# Redesigning a minibinder against a bacterial translation initiation factor

The target is a bacterial translation initiation factor, or one domain of it.

Target sequence: MSKKVTKGQGWSLVSATTEETTKVTSLSPQQQKVKIFVEKRKKGKVVTVVDNIVLNDKDMKALSKKLKAACGVGGTVGKEHIELQGDCCEKVKAWLQKANWGVA

Starting binder: SMREVVRVSDYRVLLMRAEGRENFTFDFYFIDLKTGKVLRLELVIPKNEKVDWRSLRRALRDVYRKYFSERNTKRMTELVINFVLKAMQ

Predicted structure:
Amino acid sequence: MSKKVTKGQGWSLVSATTEETTKVTSLSPQQQKVKIFVEKRKKGKVVTVVDNIVLNDKDMKALSKKLKAACGVGGTVGKEHIELQGDCCEKVKAWLQKANWGVA
Amino acid sequence: SMREVVRVSDYRVLLMRAEGRENFTFDFYFIDLKTGKVLRLELVIPKNEKVDWRSLRRALRDVYRKYFSERNTKRMTELVINFVLKAMQ
Repeated sequence: MSKKVTKGQGWSLVSATTEETTKVTSLSPQQQKVKIFVEKRKKGKVVTVVDNIVLNDKDMKALSKKLKAACGVGGTVGKEHIELQGDCCEKVKAWLQKANWGVA
Repeated sequence: SMREVVRVSDYRVLLMRAEGRENFTFDFYFIDLKTGKVLRLELVIPKNEKVDWRSLRRALRDVYRKYFSERNTKRMTELVINFVLKAMQ
């Protein structure tokens, strides 16, 4: 990890990097700003989209498993989002809030 | 209170502002979605001082050139400056 501090008139800047070349860095639950909404699909079906998630693949799959269990439904895991069958917005919001996640 | 998430090319950018009594404090994360590498910036702007925007832009571009293409360096610089200007109004 490298860290650099730079200053100028009226500002101070600190920069640092994480050198993890094989993983997408997971943000902490409190650093997330998750968006939750319902989206209509074919044949009158709806899904709940849980978007703006910043987690590596392992943590994304773990979150998906927890949300599917909390809502009692199946779902799909994307790179930056999770989809749950049906309208699960309130259950997802409750779970995320109980787990101290940032929600938009 | 101010937070934005933006996609720029293969990066996810998180922009956050906190406001103290004497300073605005900004946290920016630039997440490379292909590699998982993260560049984090912390920017502190005292409320009682005039900002030299030209020197700040230069400092941002100097940091970004190590991590981004020339085009994305310009895009990330303006993204951050625009967020900061909006957050200070």

All structures and binding effects here come from computation, not measurement.

## Round 1: D10I

Binder D10 sits in a loop and has no steady target contact. Is D10I harmful or helpful?

Prediction: Helpful, apparently. I10 packs against target V54 and E80, and the pose shifts, letting binder R7 and S9 hydrogen-bond to target N52. A hydrophobic side chain probably suits V54, and losing a negative charge near E80 may also help. This variant becomes the reference, the best design so far, on which further substitutions are made.

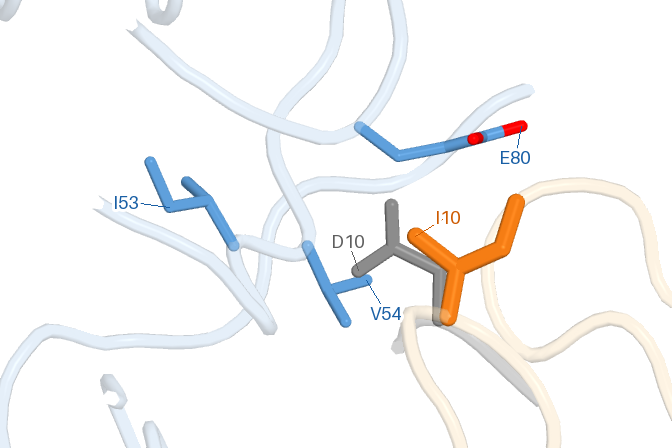
D10I near target I53, V54 and E80, with the old binder overlaid on the new pose, the old side chain gray, the new one orange and target residues blue. Each close-up shows one of several predicted models, with close polar atoms joined by dashes; the text follows the consensus of the predictions, so the two can differ.

## Round 2: I10D and E22K

Binder I10 rests on target V54 and E80, while loop residue E22 has no steady partner. If you tried I10D with E22K, what outcome would you anticipate?

Prediction: A decline. Neither new residue holds a contact, the pose shifts, and the binder's R7 and S9 bonds to target N52 disappear. Undoing D10I is the likely cause, though E22K may contribute.

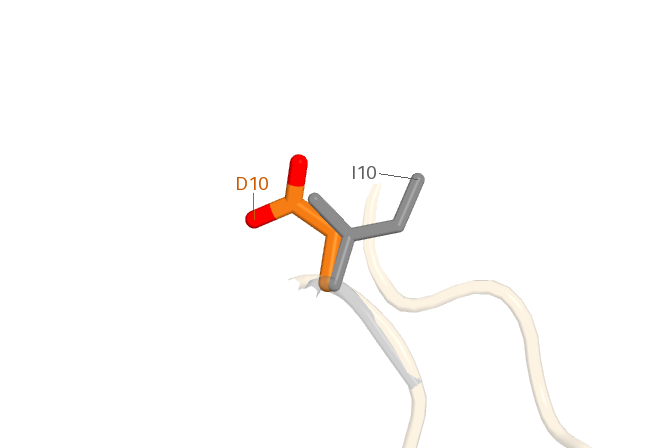
I10D, with the old binder overlaid on the new pose and no target residue close enough to draw.

## Round 3: K34E

Binder loop residue K34 packs on target V24, pairs backbones with T25, and hydrogen-bonds to the backbones of L55 and K79. Rank K34E against the reference: which binds more strongly?

Prediction: The reference. E34 only grazes target K79, and the pose moves. Glutamate cannot donate lysine's side-chain hydrogen bonds, which probably unmoors the loop.

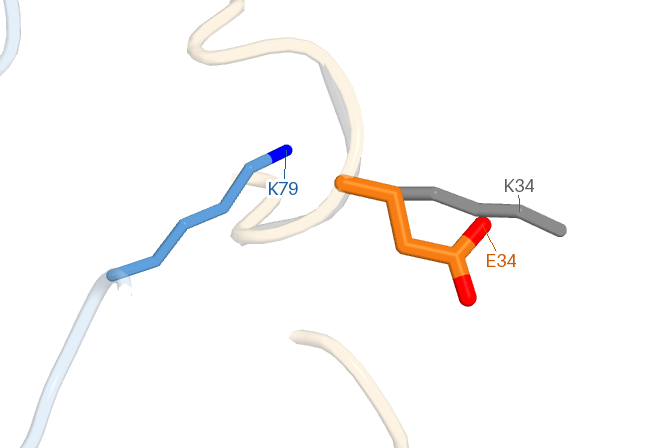
K34E near target K79, with the old binder overlaid on the new pose.

## Round 4: D52E

Binder loop residue D52 hydrogen-bonds through its backbone to target Q9 and W11. Would D52E compromise the binder's hold?

Prediction: Unlikely; the hold probably stays the same. E52 loses the W11 bond but keeps the backbone pairing with Q9, which may be what matters. The reference keeps D52.

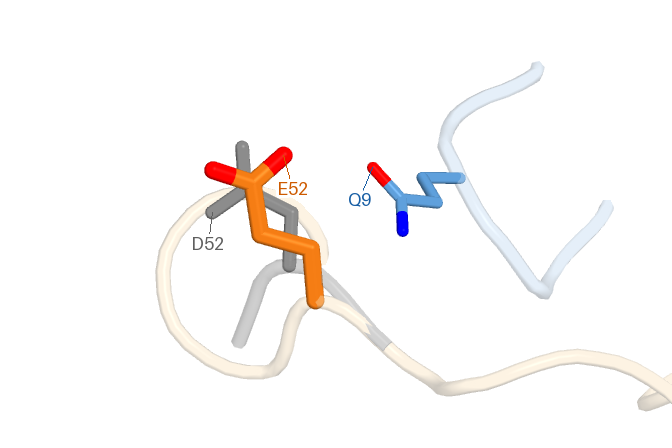
D52E beside target Q9.

## Round 5: R7E and S55V

R7, on the binder's first strand, hydrogen-bonds to the backbone of target N52. S55, on its first helix, hydrogen-bonds to target W11. Are R7E and S55V together harmful or helpful?

Prediction: Harmful, apparently, and both are dropped. E7 forms a salt bridge with target K33, and V55 packs on W11. These contacts seem not to repay the lost hydrogen bonds, though the blame cannot be divided.

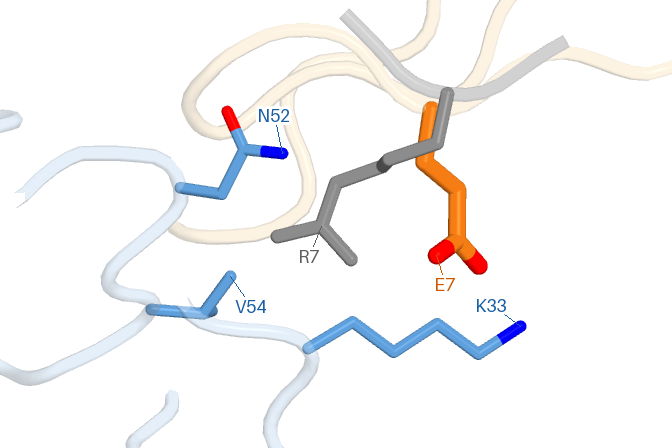
R7E near target K33, N52 and V54.

## Round 6: E49P

Binder loop residue E49 hydrogen-bonds to the backbone of target G10. What would you anticipate from E49P?

Prediction: Essentially no change. P49 makes no steady contact, suggesting that the bond is dispensable. The reference stands.

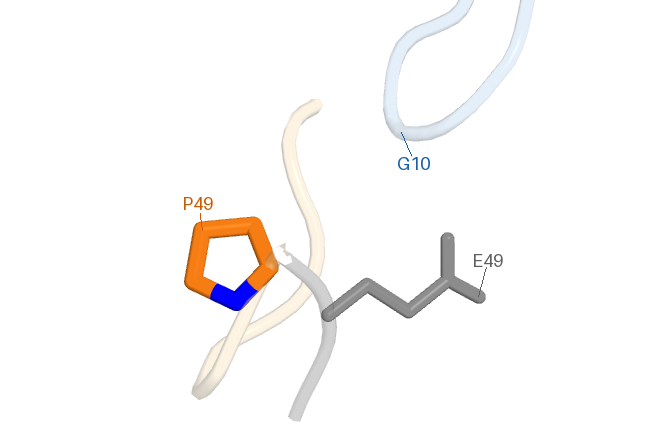
E49P beside target G10.

## Round 7: R7T, K34D, V38T and V44Y

Binder R7 bonds to target N52, and K34 grips the target's V24–T25 loop. V38 and V44, on the binder's fourth strand, pair backbones with target T18 and S12. Which binds more strongly, the reference or a variant with these four substitutions?

Prediction: The reference. T38 and Y44 preserve the pairing, but T7 and D34 lose their contacts and the pose shifts. The acid at position 34 is a plausible culprit, given K34E, but is not isolated here.

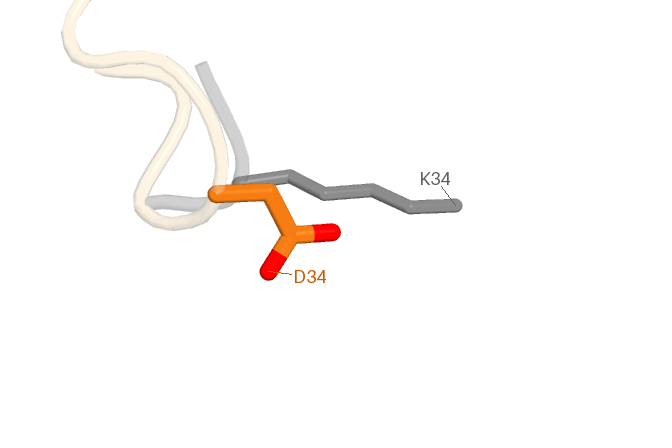
K34D, with the old binder overlaid on the new pose and no target residue close enough to draw.

## Round 8: R7K, Y11M, K37V and S69N

Binder R7 bonds to target N52, strand residue K37 packs on target T17, and binder Y11 and S69 brush target E80. Would these substitutions compromise the hold?

Prediction: Yes, probably, so none is kept. K7, M11 and N69 have no steady partners, and V37 just reaches target T21. Binder K34 also loses bonds to target T25 and L55, so the damage may be spread over several positions.

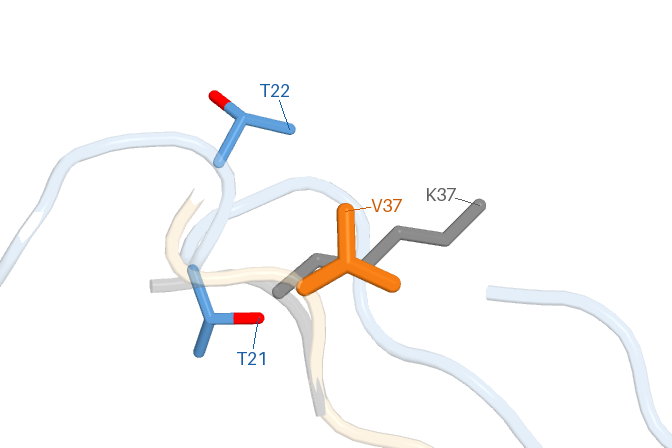
K37V near target T21 and T22.

## Round 9: A59L

A59, on the binder's first helix, packs against target W11. Is A59L harmful or helpful?

Prediction: Very harmful, apparently. No reliable pose emerges, and A59 stays. Branched leucine may fit poorly against the tryptophan ring, but there are no contacts to confirm this.

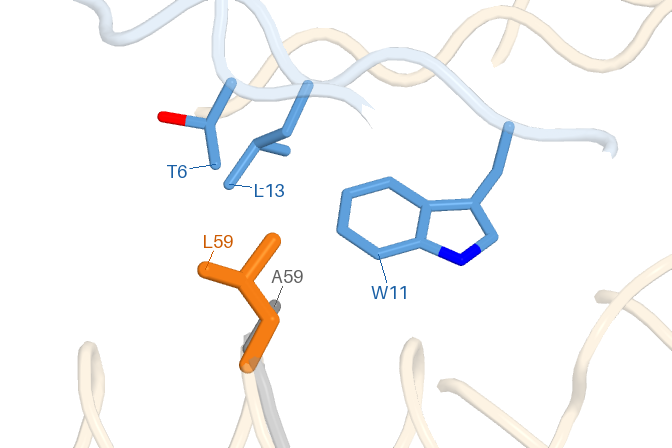
A59L near target T6, W11 and L13.

## Round 10: K66E

Binder helix residue K66 lies near target K4, another positive charge. If you tried K66E, what would you expect?

Prediction: Essentially no change. E66 hardly reaches K4 and forms no salt bridge, so this charge pair probably matters little. The reference keeps K66.

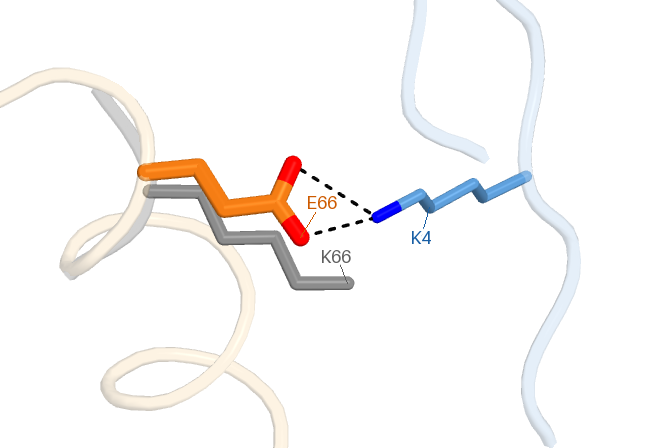
K66E beside target K4.

## Round 11: R7Y and A59Y

Binder R7 bonds to target N52, and A59 rests on target W11. How does R7Y with A59Y rank against the reference?

Prediction: The reference binds more strongly. Y7 packs on target K33, while Y59 hydrogen-bonds to target T6 and packs on T6, W11 and L13. However, binder L41 and V63 lose their packing on target L13 and S15. The ring may displace its neighbours, although losing the N52 bond could also matter. Since tyrosine permits a pose, size alone does not explain A59L.

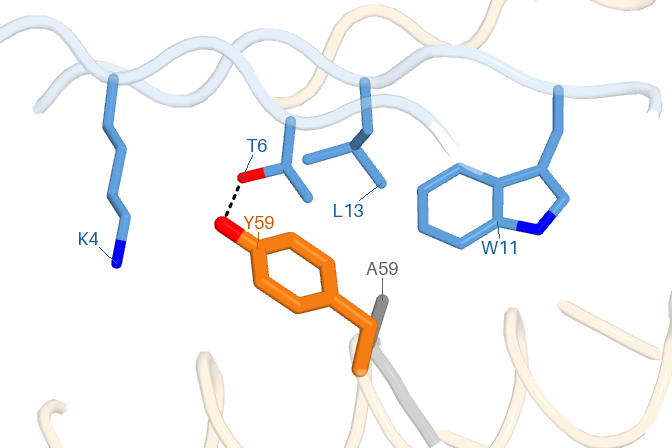
A59Y among target K4, T6, W11 and L13.

## Round 12: R7K and R40L

Binder R7 bonds to target N52, and R40, on the fourth strand, pairs backbones with target A16. Would R7K with R40L weaken the hold?

Prediction: Yes, probably, and the reference stands. L40 keeps the pairing, but K7 only skims N52, and binder S9 loses its bond there too. Both R7K variants lose these bonds, which casts suspicion on lysine without clearing L40.

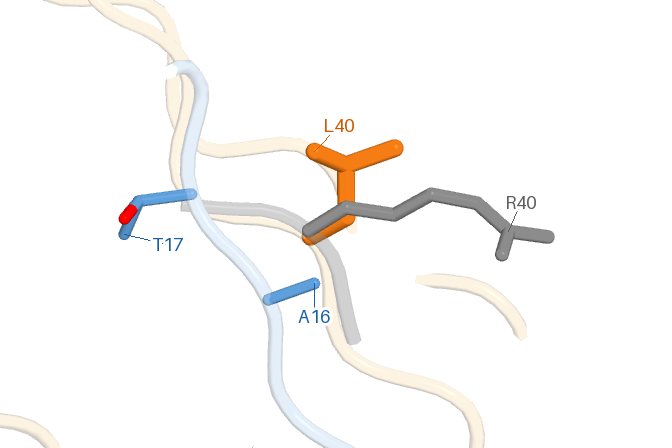
R40L beside target A16 and T17.

## Round 13: R7Q

Binder R7 still hydrogen-bonds to the backbone of target N52. Is R7Q alone harmful or helpful?

Prediction: Helpful, apparently. Q7 keeps that bond and also packs against N52. Its amide seems to offer a donor at a suitable reach, whereas glutamate, threonine, lysine and tyrosine all lose the bond. R7Q joins the reference.

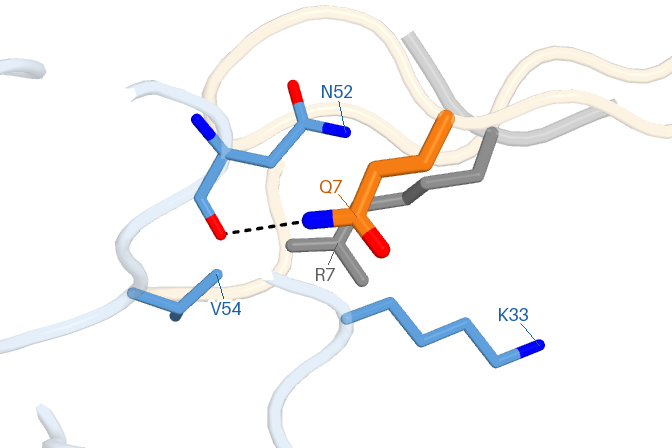
R7Q near target K33, N52 and V54.

## Round 14: S9G and R40M

Binder loop residue S9 hydrogen-bonds to target N52 and E80, while R40 pairs with target A16. What would you anticipate from S9G with R40M?

Prediction: An improvement, and both carry forward. G9 keeps the backbone bond to N52, and M40 adds packing on A16 to its pairing. Binder I10 and R71 gain a hydrogen bond and a salt bridge, respectively, to target E80. Glycine may let the loop settle while methionine covers a nonpolar spot, but their shares are unknown.

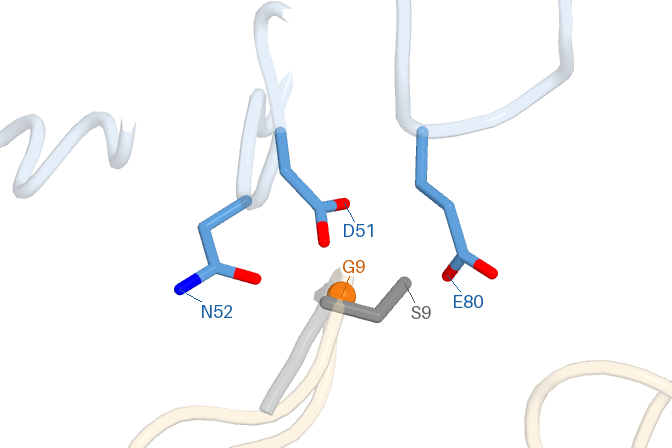
S9G near target D51, N52 and E80.

## Round 15: L41F and L60M

Binder strand residue L41 packs on target L13 and S15, and helix residue L60 also meets L13. Which binds more strongly, L41F with L60M or the reference?

Prediction: The reference. F41 retains only S15, and M60 scarcely meets L13. Both replacements are hydrophobic, so shape is the likely problem.

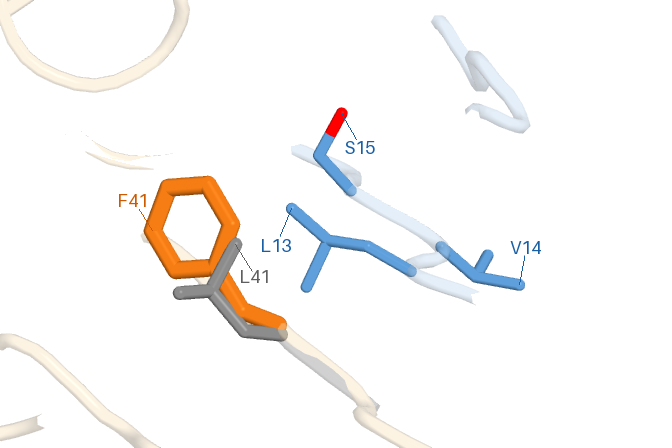
L41F beside target L13, V14 and S15.

## Round 16: K34R, K37R, V51I and N82S

Binder K34 bonds to target T25 and L55, and K37 packs on target T17. Binder loop residue V51 grazes target Q9, G10 and W11, while N82, on the second helix, has no steady contact. Would these substitutions compromise the hold?

Prediction: Unlikely; the hold probably tightens. R34 keeps the T25 bonds, packs on target V24 and K79, and forms a salt bridge with target D57. R37 packs on target E20, while I51 and S82 add no contacts. The arginines are the likeliest contributors, though neither is tested alone. All four enter the reference.

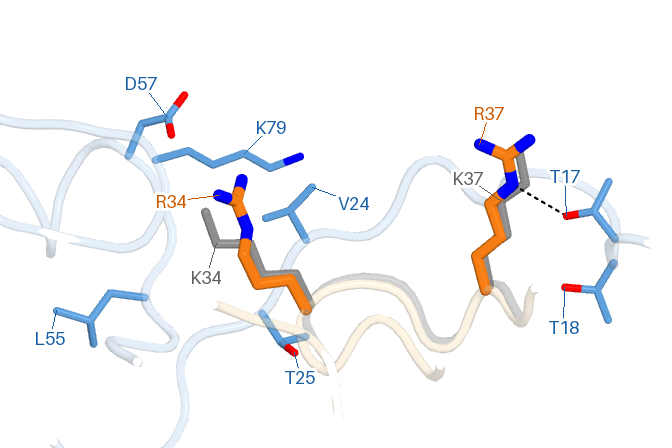
K34R and K37R among target T17, T18, V24, T25, L55, D57 and K79.

## Round 17: R34W

Binder R34 engages target V24, T25, D57 and K79. Is R34W harmful or helpful?

Prediction: Very harmful, apparently, so R34 stays. W34 holds no steady contact, and binder Q7 and R37 lose their partners too. Like the acids tried here, tryptophan lacks the flexible, positively charged chain that this site seems to need.

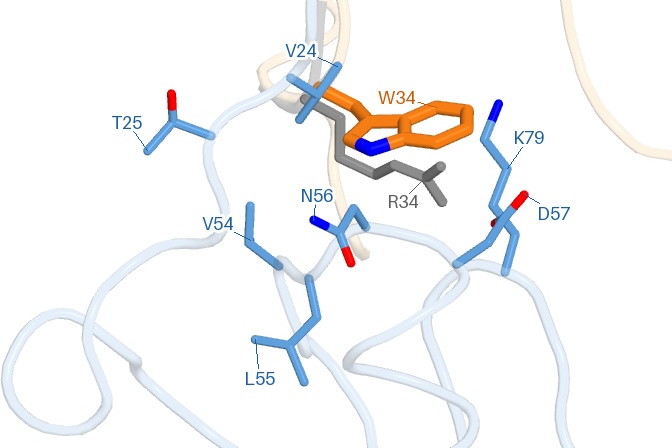
R34W near target V24, T25, L55, D57 and K79.

## Round 18: G9S and M40P

Binder G9 bonds to target N52, while M40 packs on target M1 and A16 and pairs backbones with A16. What would you expect from G9S with M40P?

Prediction: A steep decline, and both are discarded. S9 only brushes target D51 and N52, and P40 packs on A16 without pairing. Proline has no backbone NH to donate, making it the stronger suspect, especially as earlier references tolerate S9.

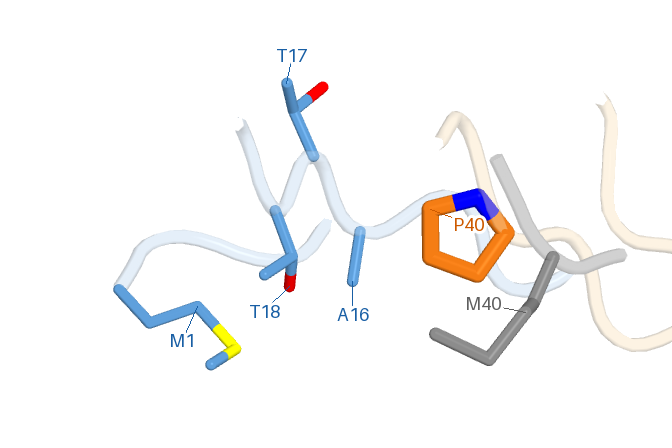
M40P near target M1, A16, T17 and T18.

## Round 19: S55W

Binder helix residue S55 hydrogen-bonds to target W11. How does S55W rank against the reference?

Prediction: The reference binds far more strongly. W55 packs on W11 without the hydrogen bond, as valine does. Binder L41 also loses target L13, and binder D52 loses contacts with target Q9 and W11, suggesting that the bulky ring disturbs its surroundings.

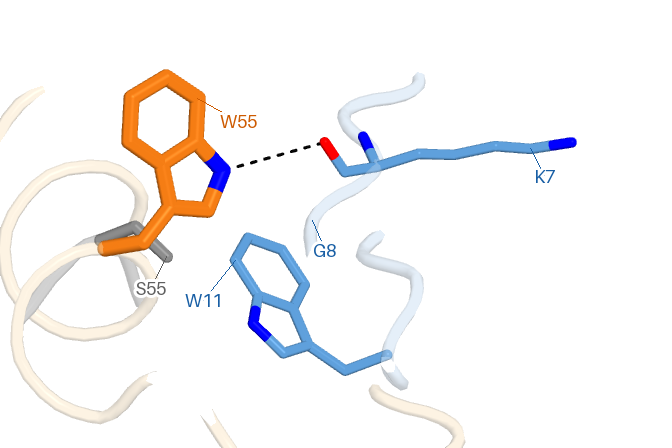
S55W near target K7, G8 and W11.

## What the target wants

The best design comes from round 16 and is predicted to bind far better than the start, with a confidently modelled interface. It carries R7Q, S9G, D10I, K34R, K37R, R40M, V51I and N82S.

Final binder: SMREVVQVGIYRVLLMRAEGRENFTFDFYFIDLRTGRVLMLELVIPKNEKIDWRSLRRALRDVYRKYFSERNTKRMTELVISFVLKAMQ

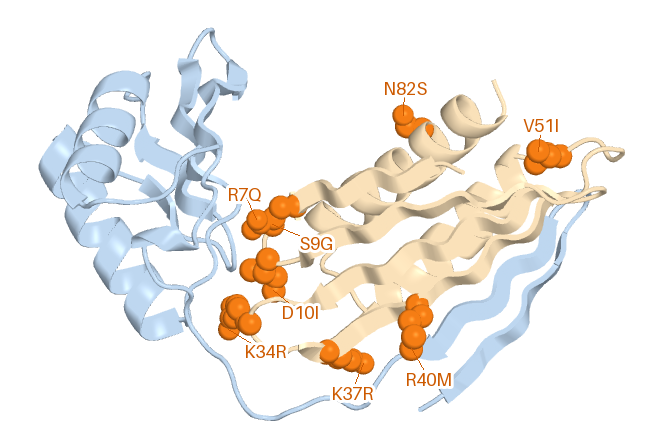
The final complex, with the target pale blue, the binder pale orange and side chains that differ from the start as orange spheres.

The predictions favor an unbroken strand in which binder positions 38, 40, 42 and 44 pair backbones with target T18, A16, V14 and S12. Methionine at 40 adds packing, while proline there appears disruptive.

Around target W11 and L13, they favor the existing fit of binder L41, L43, L56 and L60, with a small hydrogen-bonding serine at 55 and alanine at 59. Every variant with a larger residue at 55 or 59 fares worse.

Near target N52 and E80, they favor glutamine at binder position 7 and isoleucine over aspartate at 10, with glycine at 9 supported only alongside M40. Binder R71 and R75 supply positive partners for target D51 and, in R71's case, E80. Position 34 appears to need a long, positive side chain, with arginine reaching target D57; acids and tryptophan are best avoided there. The substitutions tried at binder positions 49, 52 and 66 make little predicted difference.